The target is UPF0102 protein C7438_1353, from Bacillota.

Target sequence: MRAFETGRLGEALARRYLEERGYRIVGQNIRFRFGEIDLVATRDDYLVFVEVKTRRREGNFGTGREAVTPRKSSRLVRLAQAYVLRYGCDGRRIRFDVIEVVLDVRRRKARVLHLPNAFEM

Starting minibinder sequence: MYSFSESDLREVVKEVAEEYKADHSQDGNNFIVEGYFKFVLDGDVFDLYQYDDDAGDYVNLLAQFKHRPD

Structure prediction before any mutation:
Amino acid sequence: MRAFETGRLGEALARRYLEERGYRIVGQNIRFRFGEIDLVATRDDYLVFVEVKTRRREGNFGTGREAVTPRKSSRLVRLAQAYVLRYGCDGRRIRFDVIEVVLDVRRRKARVLHLPNAFEM
Amino acid sequence: MYSFSESDLREVVKEVAEEYKADHSQDGNNFIVEGYFKFVLDGDVFDLYQYDDDAGDYVNLLAQFKHRPD
């Protein structure tokens, strides 16, 4: 039985979600030695670092919100600092967002939950 | 509700295929990432199917997306 892999699909869907809402995607899968930034976007005066989480939900609702807790913020903050050292921020304010893409098999629906300002520096 | 145009879907299919190093194609209303996913345009929705190794076909419906005209 083949393992289900939806991570890159989720990132592509999150990218489209943001673009439709006026974000310009300036980076995707930006690698550093200690990790990777899923998406980097701009809108207005913000440079936004985005973590994308993709889930297949078949009946277990209890795990969906743990992915947005502050305890996971330190790595993305360090990656964003490295990004800014390498590429600059053009005077924009830094923001950290989470996008959760849920493929809900029971309801036969895809959902995108965008949580702006999910982390603080 | 999360929605795609047909043009948006073609870009998603291409991007996902490149990331999985898979071929992609379109056959009428079927948009395929070979060996992984198929989107089927059905009126005002796209149905997303996952490939099933046991069936040898795209039979596992995962989700629906709203179709937005170009």
């Amino acid at each position: 039985m083949r393992a289900f892999e939806t991570g890159r699909l989720g990132e592509a869907l999150a990218r489209r979600y943001l673009e439709e809402r006026g974000y310009r995607i300036v980076g995707q899968n930006i690698r550093f030695r200690f990790g990777e930034i899923d998406l980097v976007a701009t809108r207005d005066d913000y440079l936004v670092f985005v973590e994308v989480k993709t889930r297949r939900r078949e009946g277990n609702f209890g795990t969906g919100r743990e992915a947005v807790t502050p305890r996971k913020s330190s790595r993305l903050v360090r990656l964003a600092q490295a990004y800014v050292l390498r590429y600059g921020c053009d005077g924009r304010r830094i923001r950290f967002d989470v996008i959760e893409v849920v493929l809900d098999v029971r309801r036969r629906k895809a959902r995108v939950l965008h949580l702006p300002n999910a982390f603080e520096m | 509700m999360y929605s795609f145009s047909e043009s948006d879907l073609r870009e998603v299919v291409k991007e996902v295929a490149e990331e999985y190093k898979a071929d992609h194609s379109q056959d009428g209303n079927n948009f395929i990432v070979e060996g992984y996913f198929k989107f089927v345009l059905d009126g005002d929705v796209f149905d997303l199917y996952q490939y099933d190794d046991d069936a040898g076909d795209y039979v596992n419906l995962l989700a629906q997306f709203k179709h937005r005209p170009d």

All structures and binding outcomes described here are computed predictions, not experimental measurements.

## Mutant 1: Y20L

The first edit replaces Y20, in binder helix 1, with leucine. The starting design has no reliable modelled pose, so the tyrosine's contacts are unknown. Predicted affinity increases, and this mutant becomes the parent sequence. L20 lies against target F4, E5 and R8, where a compact nonpolar side chain probably suits the phenylalanine ring and the hydrocarbon stems of the charged residues.

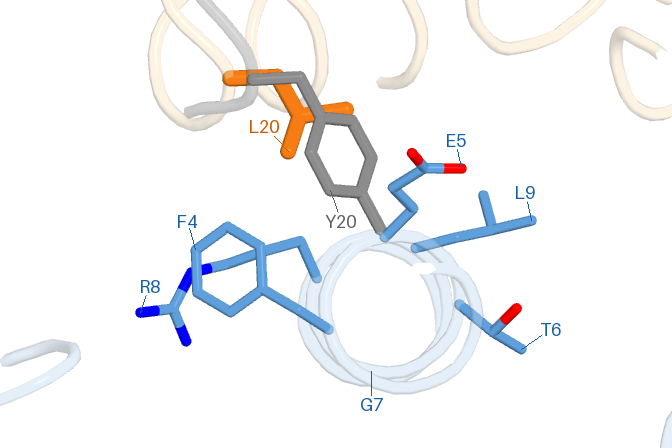
Y20L is shown with the old side chain in gray, the new one in orange, and target residues F4 through L9 in blue. The close-ups each come from a single predicted structure, whose polar contacts are dashed; some don't hold up in repeat predictions, and the text doesn't count them.

## Mutant 2: E19D

Binder E19 rests on target R8, forms a salt bridge with it and hydrogen-bonds to target N29. Shortening it to aspartate leaves predicted binding about the same, so the parent sequence stands. D19 still touches R8 but makes neither polar interaction, while binder V12 gains contact with target R16. Those polar interactions may contribute little overall.

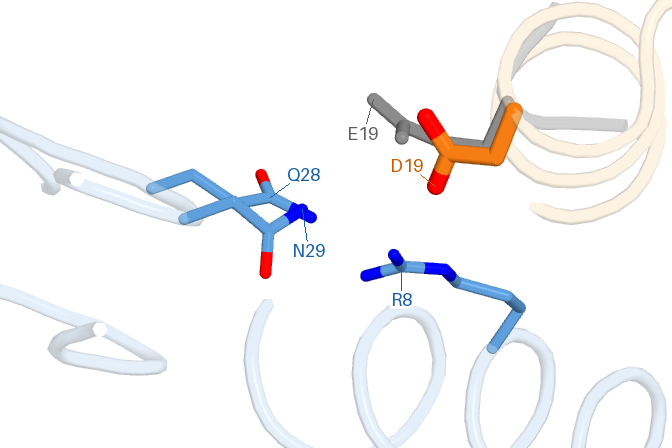
E19D is shown with target R8, Q28 and N29.

## Mutant 3: D8S

Serine replaces binder D8, a helix 1 residue that forms a salt bridge with target R16 and sits close to target E20. The mutant comes out ahead in the prediction, and D8S is carried forward. S8 only grazes those residues, but binder E11 and V12 now meet R16, and V12 also meets target L13. Relief of repulsion from E20, together with closer helix packing, plausibly outweighs the lost salt bridge.

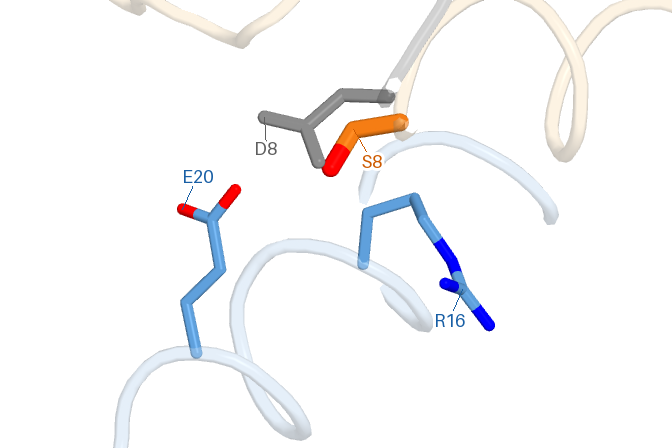
D8S appears beside target R16 and E20.

## Mutant 4: E15Q and L20Y

Two helix positions change together. Binder E15 touches target A12 and hydrogen-bonds to Q28, while binder L20 contacts target F4, E5 and R8. The pair is disfavored by the calculation and is dropped. Q15 preserves the glutamate's contacts, whereas Y20 gains a hydrogen bond to the E5 backbone and loses F4. That lost packing may matter, although this comparison cannot separate the edits.

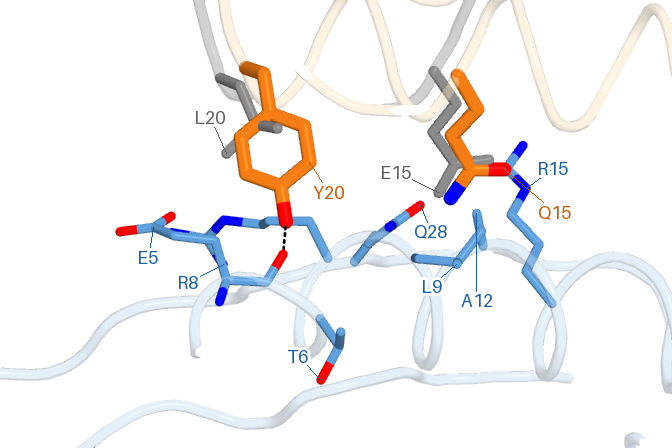
E15Q and L20Y are shown with target residues including E5, R8, A12 and Q28.

## Mutant 5: Y51S

Y51, in binder strand 4, makes only glancing contact with target R2. With serine here, the design is predicted to bind worse, so tyrosine stays. S51 has no persistent target contact. So small an interface change hardly explains the result; the ring may instead support the binder's own fold.

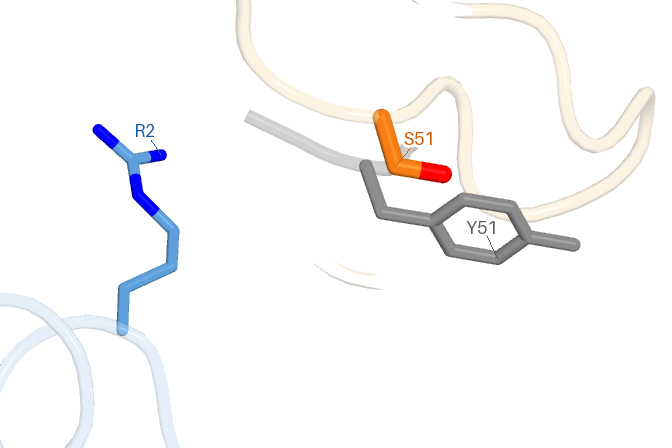
Y51S is shown near target R2.

## Mutant 6: F39Y

This edit adds a hydroxyl to F39, which rests on target L9 from binder strand 3. Predicted binding is greatly reduced, and the edit is discarded. The mutant has no dependable pose from which to read contacts. One possible cause is the cost of burying a hydroxyl without a hydrogen-bond partner.

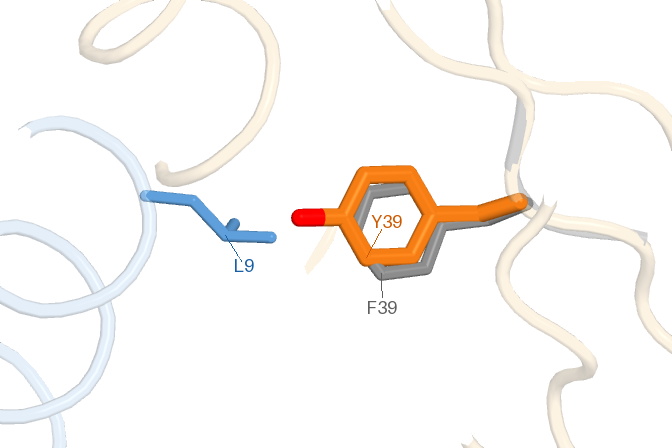
F39Y is overlaid on the pose of the parent sequence, beside target L9.

## Mutant 7: F39L

The same binder ring on target L9 now gives way to leucine. Predicted affinity decreases, and F39 is retained. L39 makes no stable target contact, and binder Y2 loses its interactions with target L13 and the Y17 backbone, although binder F4 gains target V112. Both edits at position 39 suggest a site that needs phenylalanine's reach as well as its nonpolar character.

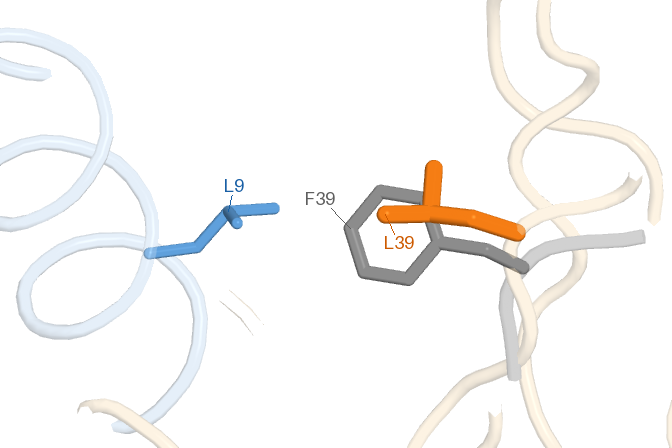
F39L is shown with target L9.

## Mutant 8: F4Y and A63E

Binder F4, in a loop, touches target L13, and binder A63, in strand 5, sits against target L103 and A110. The double mutant comes out behind in the prediction and is set aside. It adopts a different pose: Y4 contacts target P116, N117 and A118, while E63 forms salt bridges with target K53 and R55, near the like-charged E100. Either edit could make the original site less hospitable, and salt bridges elsewhere apparently do not compensate.

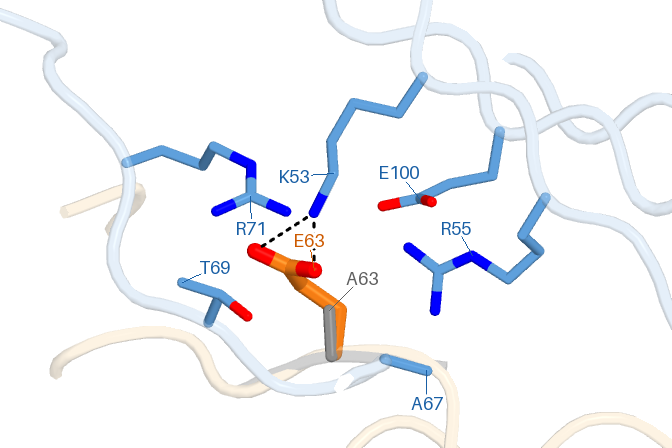
A63E is shown with target residues including K53, R55 and E100, with the parent binder overlaid on the mutant's pose.

## Mutant 9: L20Y

Binder L20, which contacts target F4, E5 and R8, is now changed to tyrosine alone. Predicted binding is reduced, so leucine remains. Y20 again hydrogen-bonds to the E5 backbone and gives up F4, and binder Y36 loses contact with target E5. The hydrogen bond seems a poor exchange for nonpolar packing, and this edit could by itself account for mutant 4.

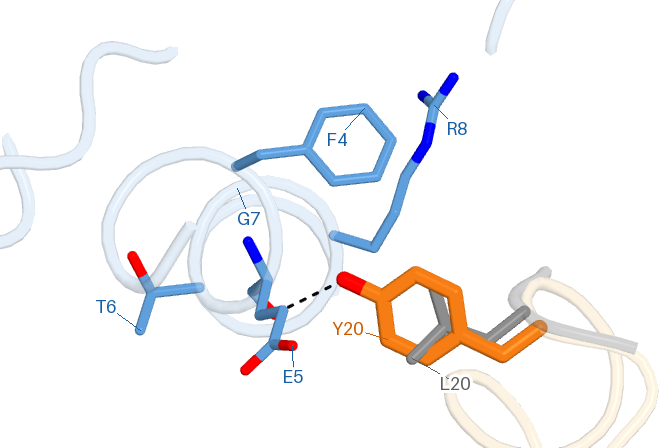
L20Y appears alongside target residues F4 through R8.

## Mutant 10: E19S

In the current parent sequence, binder E19 simply leans on target R8. Its replacement by serine is favored by the calculation and is carried forward. S19 keeps that contact, while binder Y2 loses target Y17 and binder E11 loses target R16. The contacts do not explain the gain. Since aspartate made little difference earlier, a small uncharged residue may suit this position better than an acid.

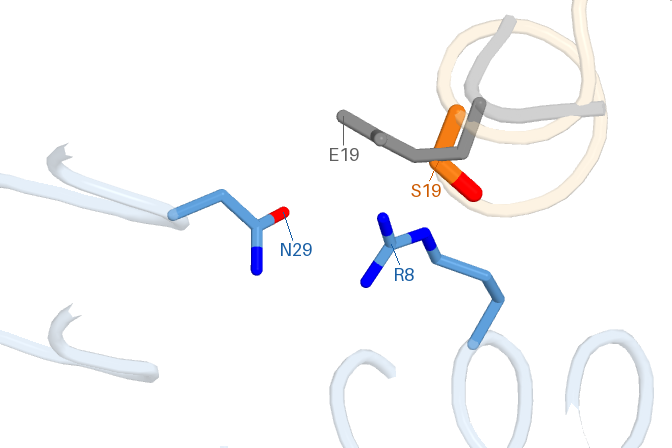
E19S is shown with target R8 and N29.

## Mutant 11: Y2L and Q64E

Binder Y2, in the N-terminal loop, touches target L13, A110 and V112 and hydrogen-bonds to the backbones of L13 and A110. Binder Q64, in strand 5, pairs its backbone with target R108 and A110. With both edited, predicted binding is essentially unchanged, and neither edit is kept. L2 contacts target L13, Y17 and V112 without those hydrogen bonds. E64 gains a salt bridge to R108 but loses the A110 pairing. The effects may cancel, or both may be small.

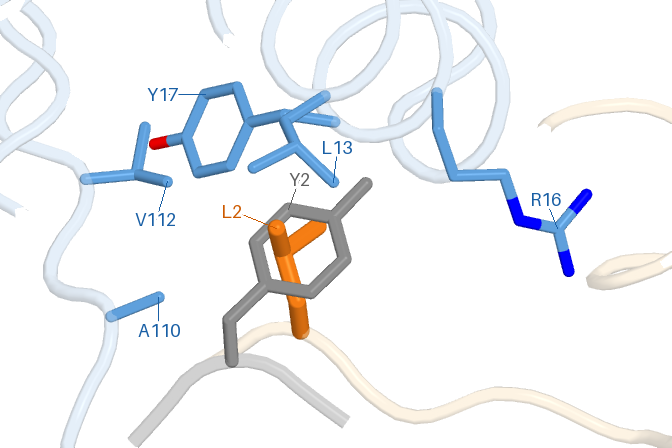
Y2L is shown among target L13, R16, Y17, A110 and V112.

## Mutant 12: Q64D

Aspartate replaces binder Q64, which lies against target R108 and bonds to the backbones of R108 and A110. The mutant comes out about level in the prediction, so glutamine stays. D64 keeps these contacts and adds a salt bridge to R108, and binder A63 reaches target K109. The new charge pair may only repay the cost of shedding its surrounding water.

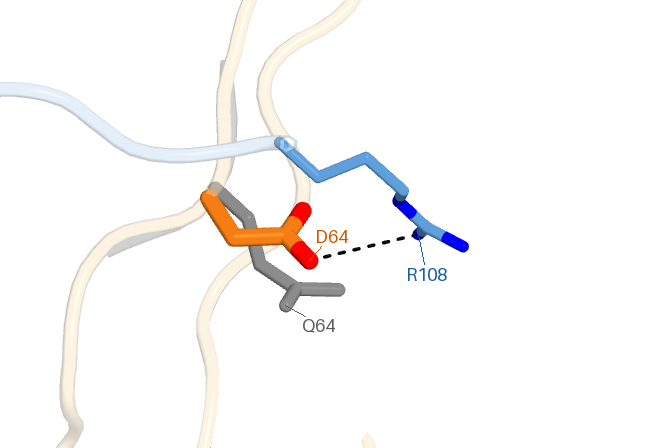
Q64D appears next to target R108.

## Mutant 13: E15N and L61F

Binder E15 now touches target A12, hydrogen-bonds to Q28 and forms a salt bridge with R15. Binder L61, in strand 5, rests on target R108. The double mutant is predicted to bind better and becomes the parent sequence. N15 keeps A12 and Q28 without the salt bridge, and F61 covers target V105 as well as R108. Binder Y2 also regains target Y17, and binder S8 hydrogen-bonds to target E20. Broader packing and a better-seated helix could both help, but the separate contributions of the edits are unknown.

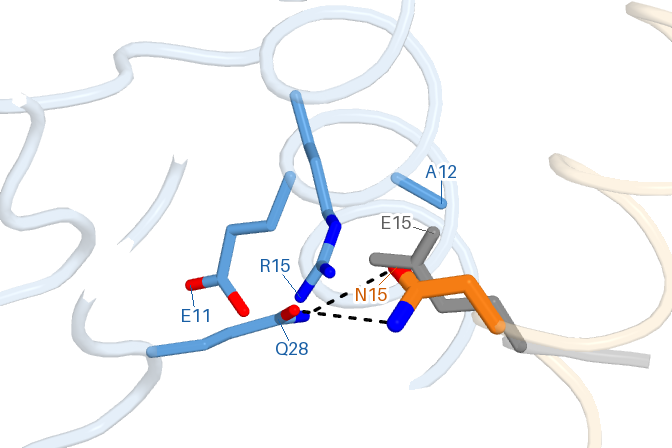
E15N is shown with target E11, A12, R15 and Q28.

## Mutant 14: L20Y and R68K

Tyrosine replaces binder L20, the partner of target F4, E5 and R8. Lysine replaces binder R68, a loop residue that forms a salt bridge with target E20. Predicted affinity decreases, and both edits are dropped. Y20 bonds to the E5 backbone but lies against R8 alone, and K68 scarcely reaches E20. The result resembles that of L20Y alone, though the lysine may contribute.

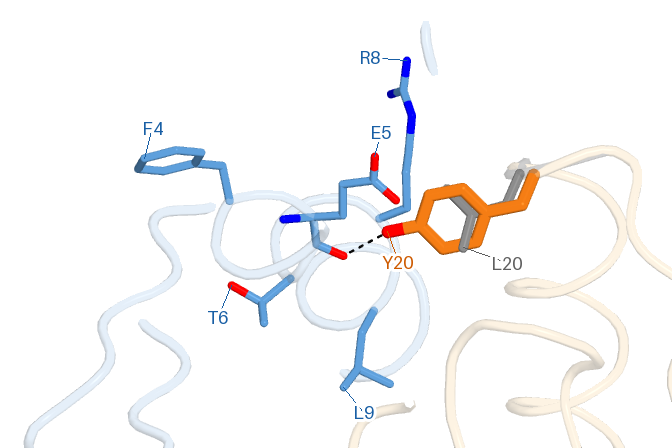
L20Y is shown with target F4, E5, T6, R8 and L9.

## Mutant 15: L20Q

Glutamine, which is polar and near leucine in size, now takes the place of binder L20 against target F4, E5 and R8. The calculation disfavors it, and leucine stays. Q20 touches only R8, and binder V16 loses its own contact with that arginine. Glutamine and tyrosine both miss target F4, which supports a need for well-fitted hydrophobic contact here.

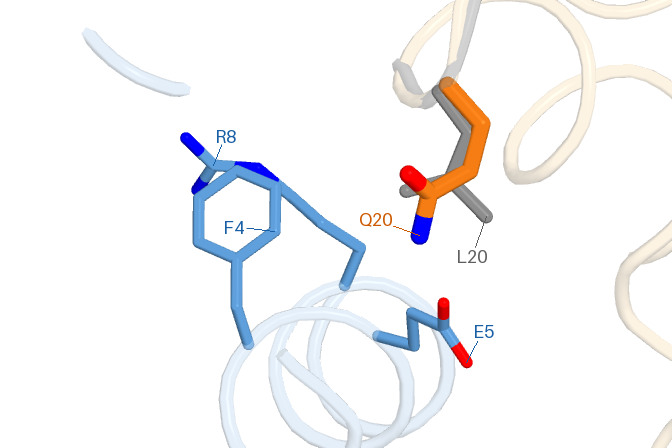
L20Q appears beside target F4, E5 and R8.

## Mutant 16: L62F

L62, in binder strand 5, touches target R56. With phenylalanine in its place, the mutant comes out behind in the prediction and is not kept. F62 adds contacts with target T6, L103 and V105, but binder F39 and L48 both lose target L9. The larger ring may prop the sheet away from L9, trading valuable packing for less useful contacts.

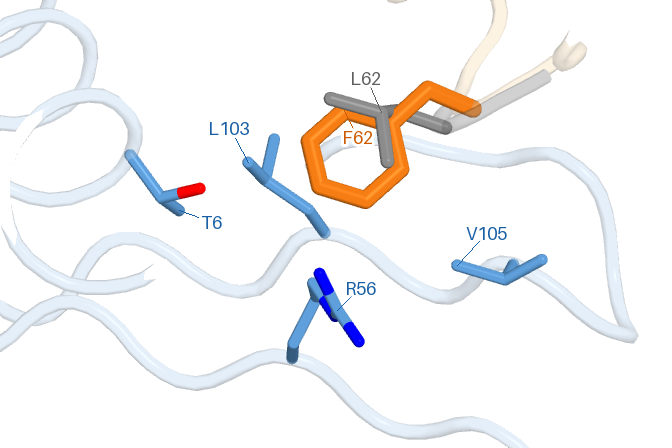
L62F is shown among target T6, R56, L103 and V105.

## Mutant 17: F37V

F37, in binder strand 3, spans target E5, T6 and L9. The valine mutant is predicted to bind worse, so F37 is retained. V37 touches only target M1. Binder F39 and L48 also lose target L9, and binder V16 loses target R8, suggesting that the ring helps seat both sheet and helix.

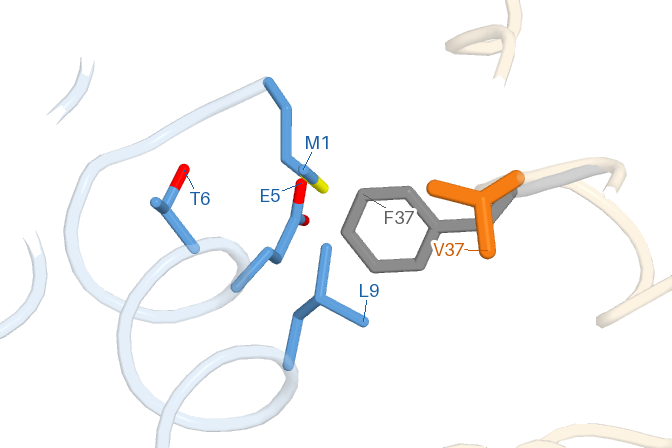
F37V is shown with target M1, E5, T6 and L9.

## Mutant 18: R68H

Histidine replaces binder R68, the salt-bridge partner of target E20. Predicted affinity is about the same, and the parent sequence stands. H68 makes no lasting target contact, and binder Y2 loses its packing against target A110. The salt bridge from this loop therefore appears dispensable.

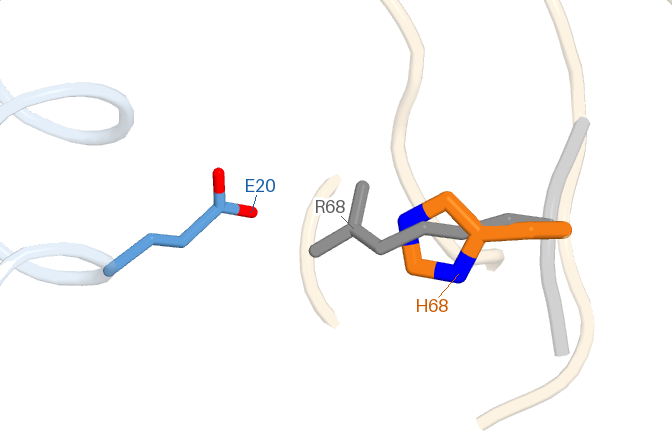
R68H appears near target E20.

## Mutant 19: A63E and R68K

These edits change binder A63, which sits against target L103 and A110, and binder R68, which pairs with target E20. Predicted affinity decreases sharply, and neither edit is kept. No reliable pose emerges. Given the tolerance of R68H, forcing a larger, charged residue into alanine's nonpolar site is a plausible cause, but A63E is never tested alone.

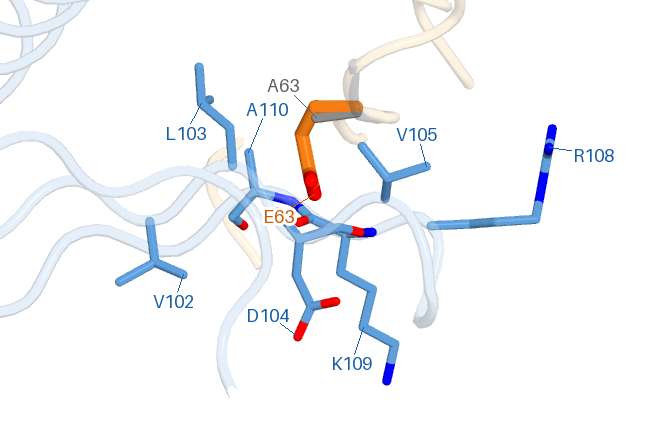
A63E is overlaid on the pose of the parent sequence, near target residues including L103, V105 and A110.

## What the target wants from a binder

The best design is mutant 13, which carries D8S, E15N, E19S, Y20L and L61F. It is predicted to bind far better than the starting design, with a confidently modelled interface.

Final sequence: MYSFSESSLREVVKNVAESLKADHSQDGNNFIVEGYFKFVLDGDVFDLYQYDDDAGDYVNFLAQFKHRPD

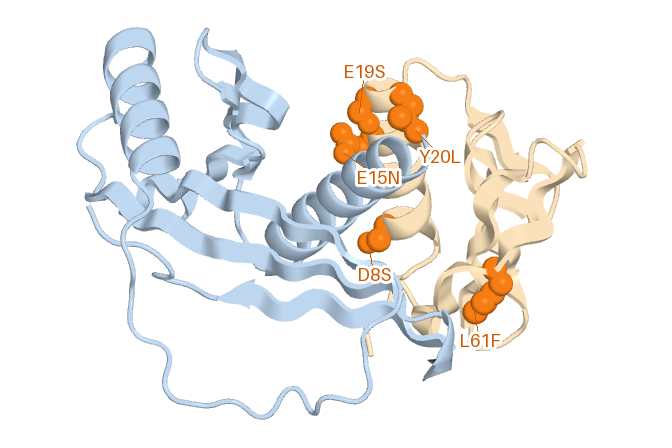
The final complex is shown with the target in pale blue, the binder in pale orange, and side chains that differ from the start as orange spheres.

The predictions favor closely fitted nonpolar packing along the target's N-terminal helix. Leucine is preferred at binder position 20, against target F4, and phenylalanine at positions 37 and 39, which join binder L48 around target L9. Binder Y2, F4, V12 and F65 extend the packing to target L13.

Along the binder helix, the calculation favors small, neutral serines at positions 8 and 19 over the original acids. Binder N15, facing target Q28, and binder F61, over target V105 and R108, are favored as a pair. The best-ranked sheet keeps Y51, L62 and a small A63, while position 64 pairs with the target through its backbone and accepts glutamine or aspartate.

The predictions argue against tyrosine or glutamine at binder position 20, smaller side chains at 37, 39 or 51, a hydroxyl on ring 39, extra bulk at 62 and, less certainly, a negative charge at 63. Adding or removing a salt bridge often changes little, so the calculation favors preserving the nonpolar fit over adding charge pairs.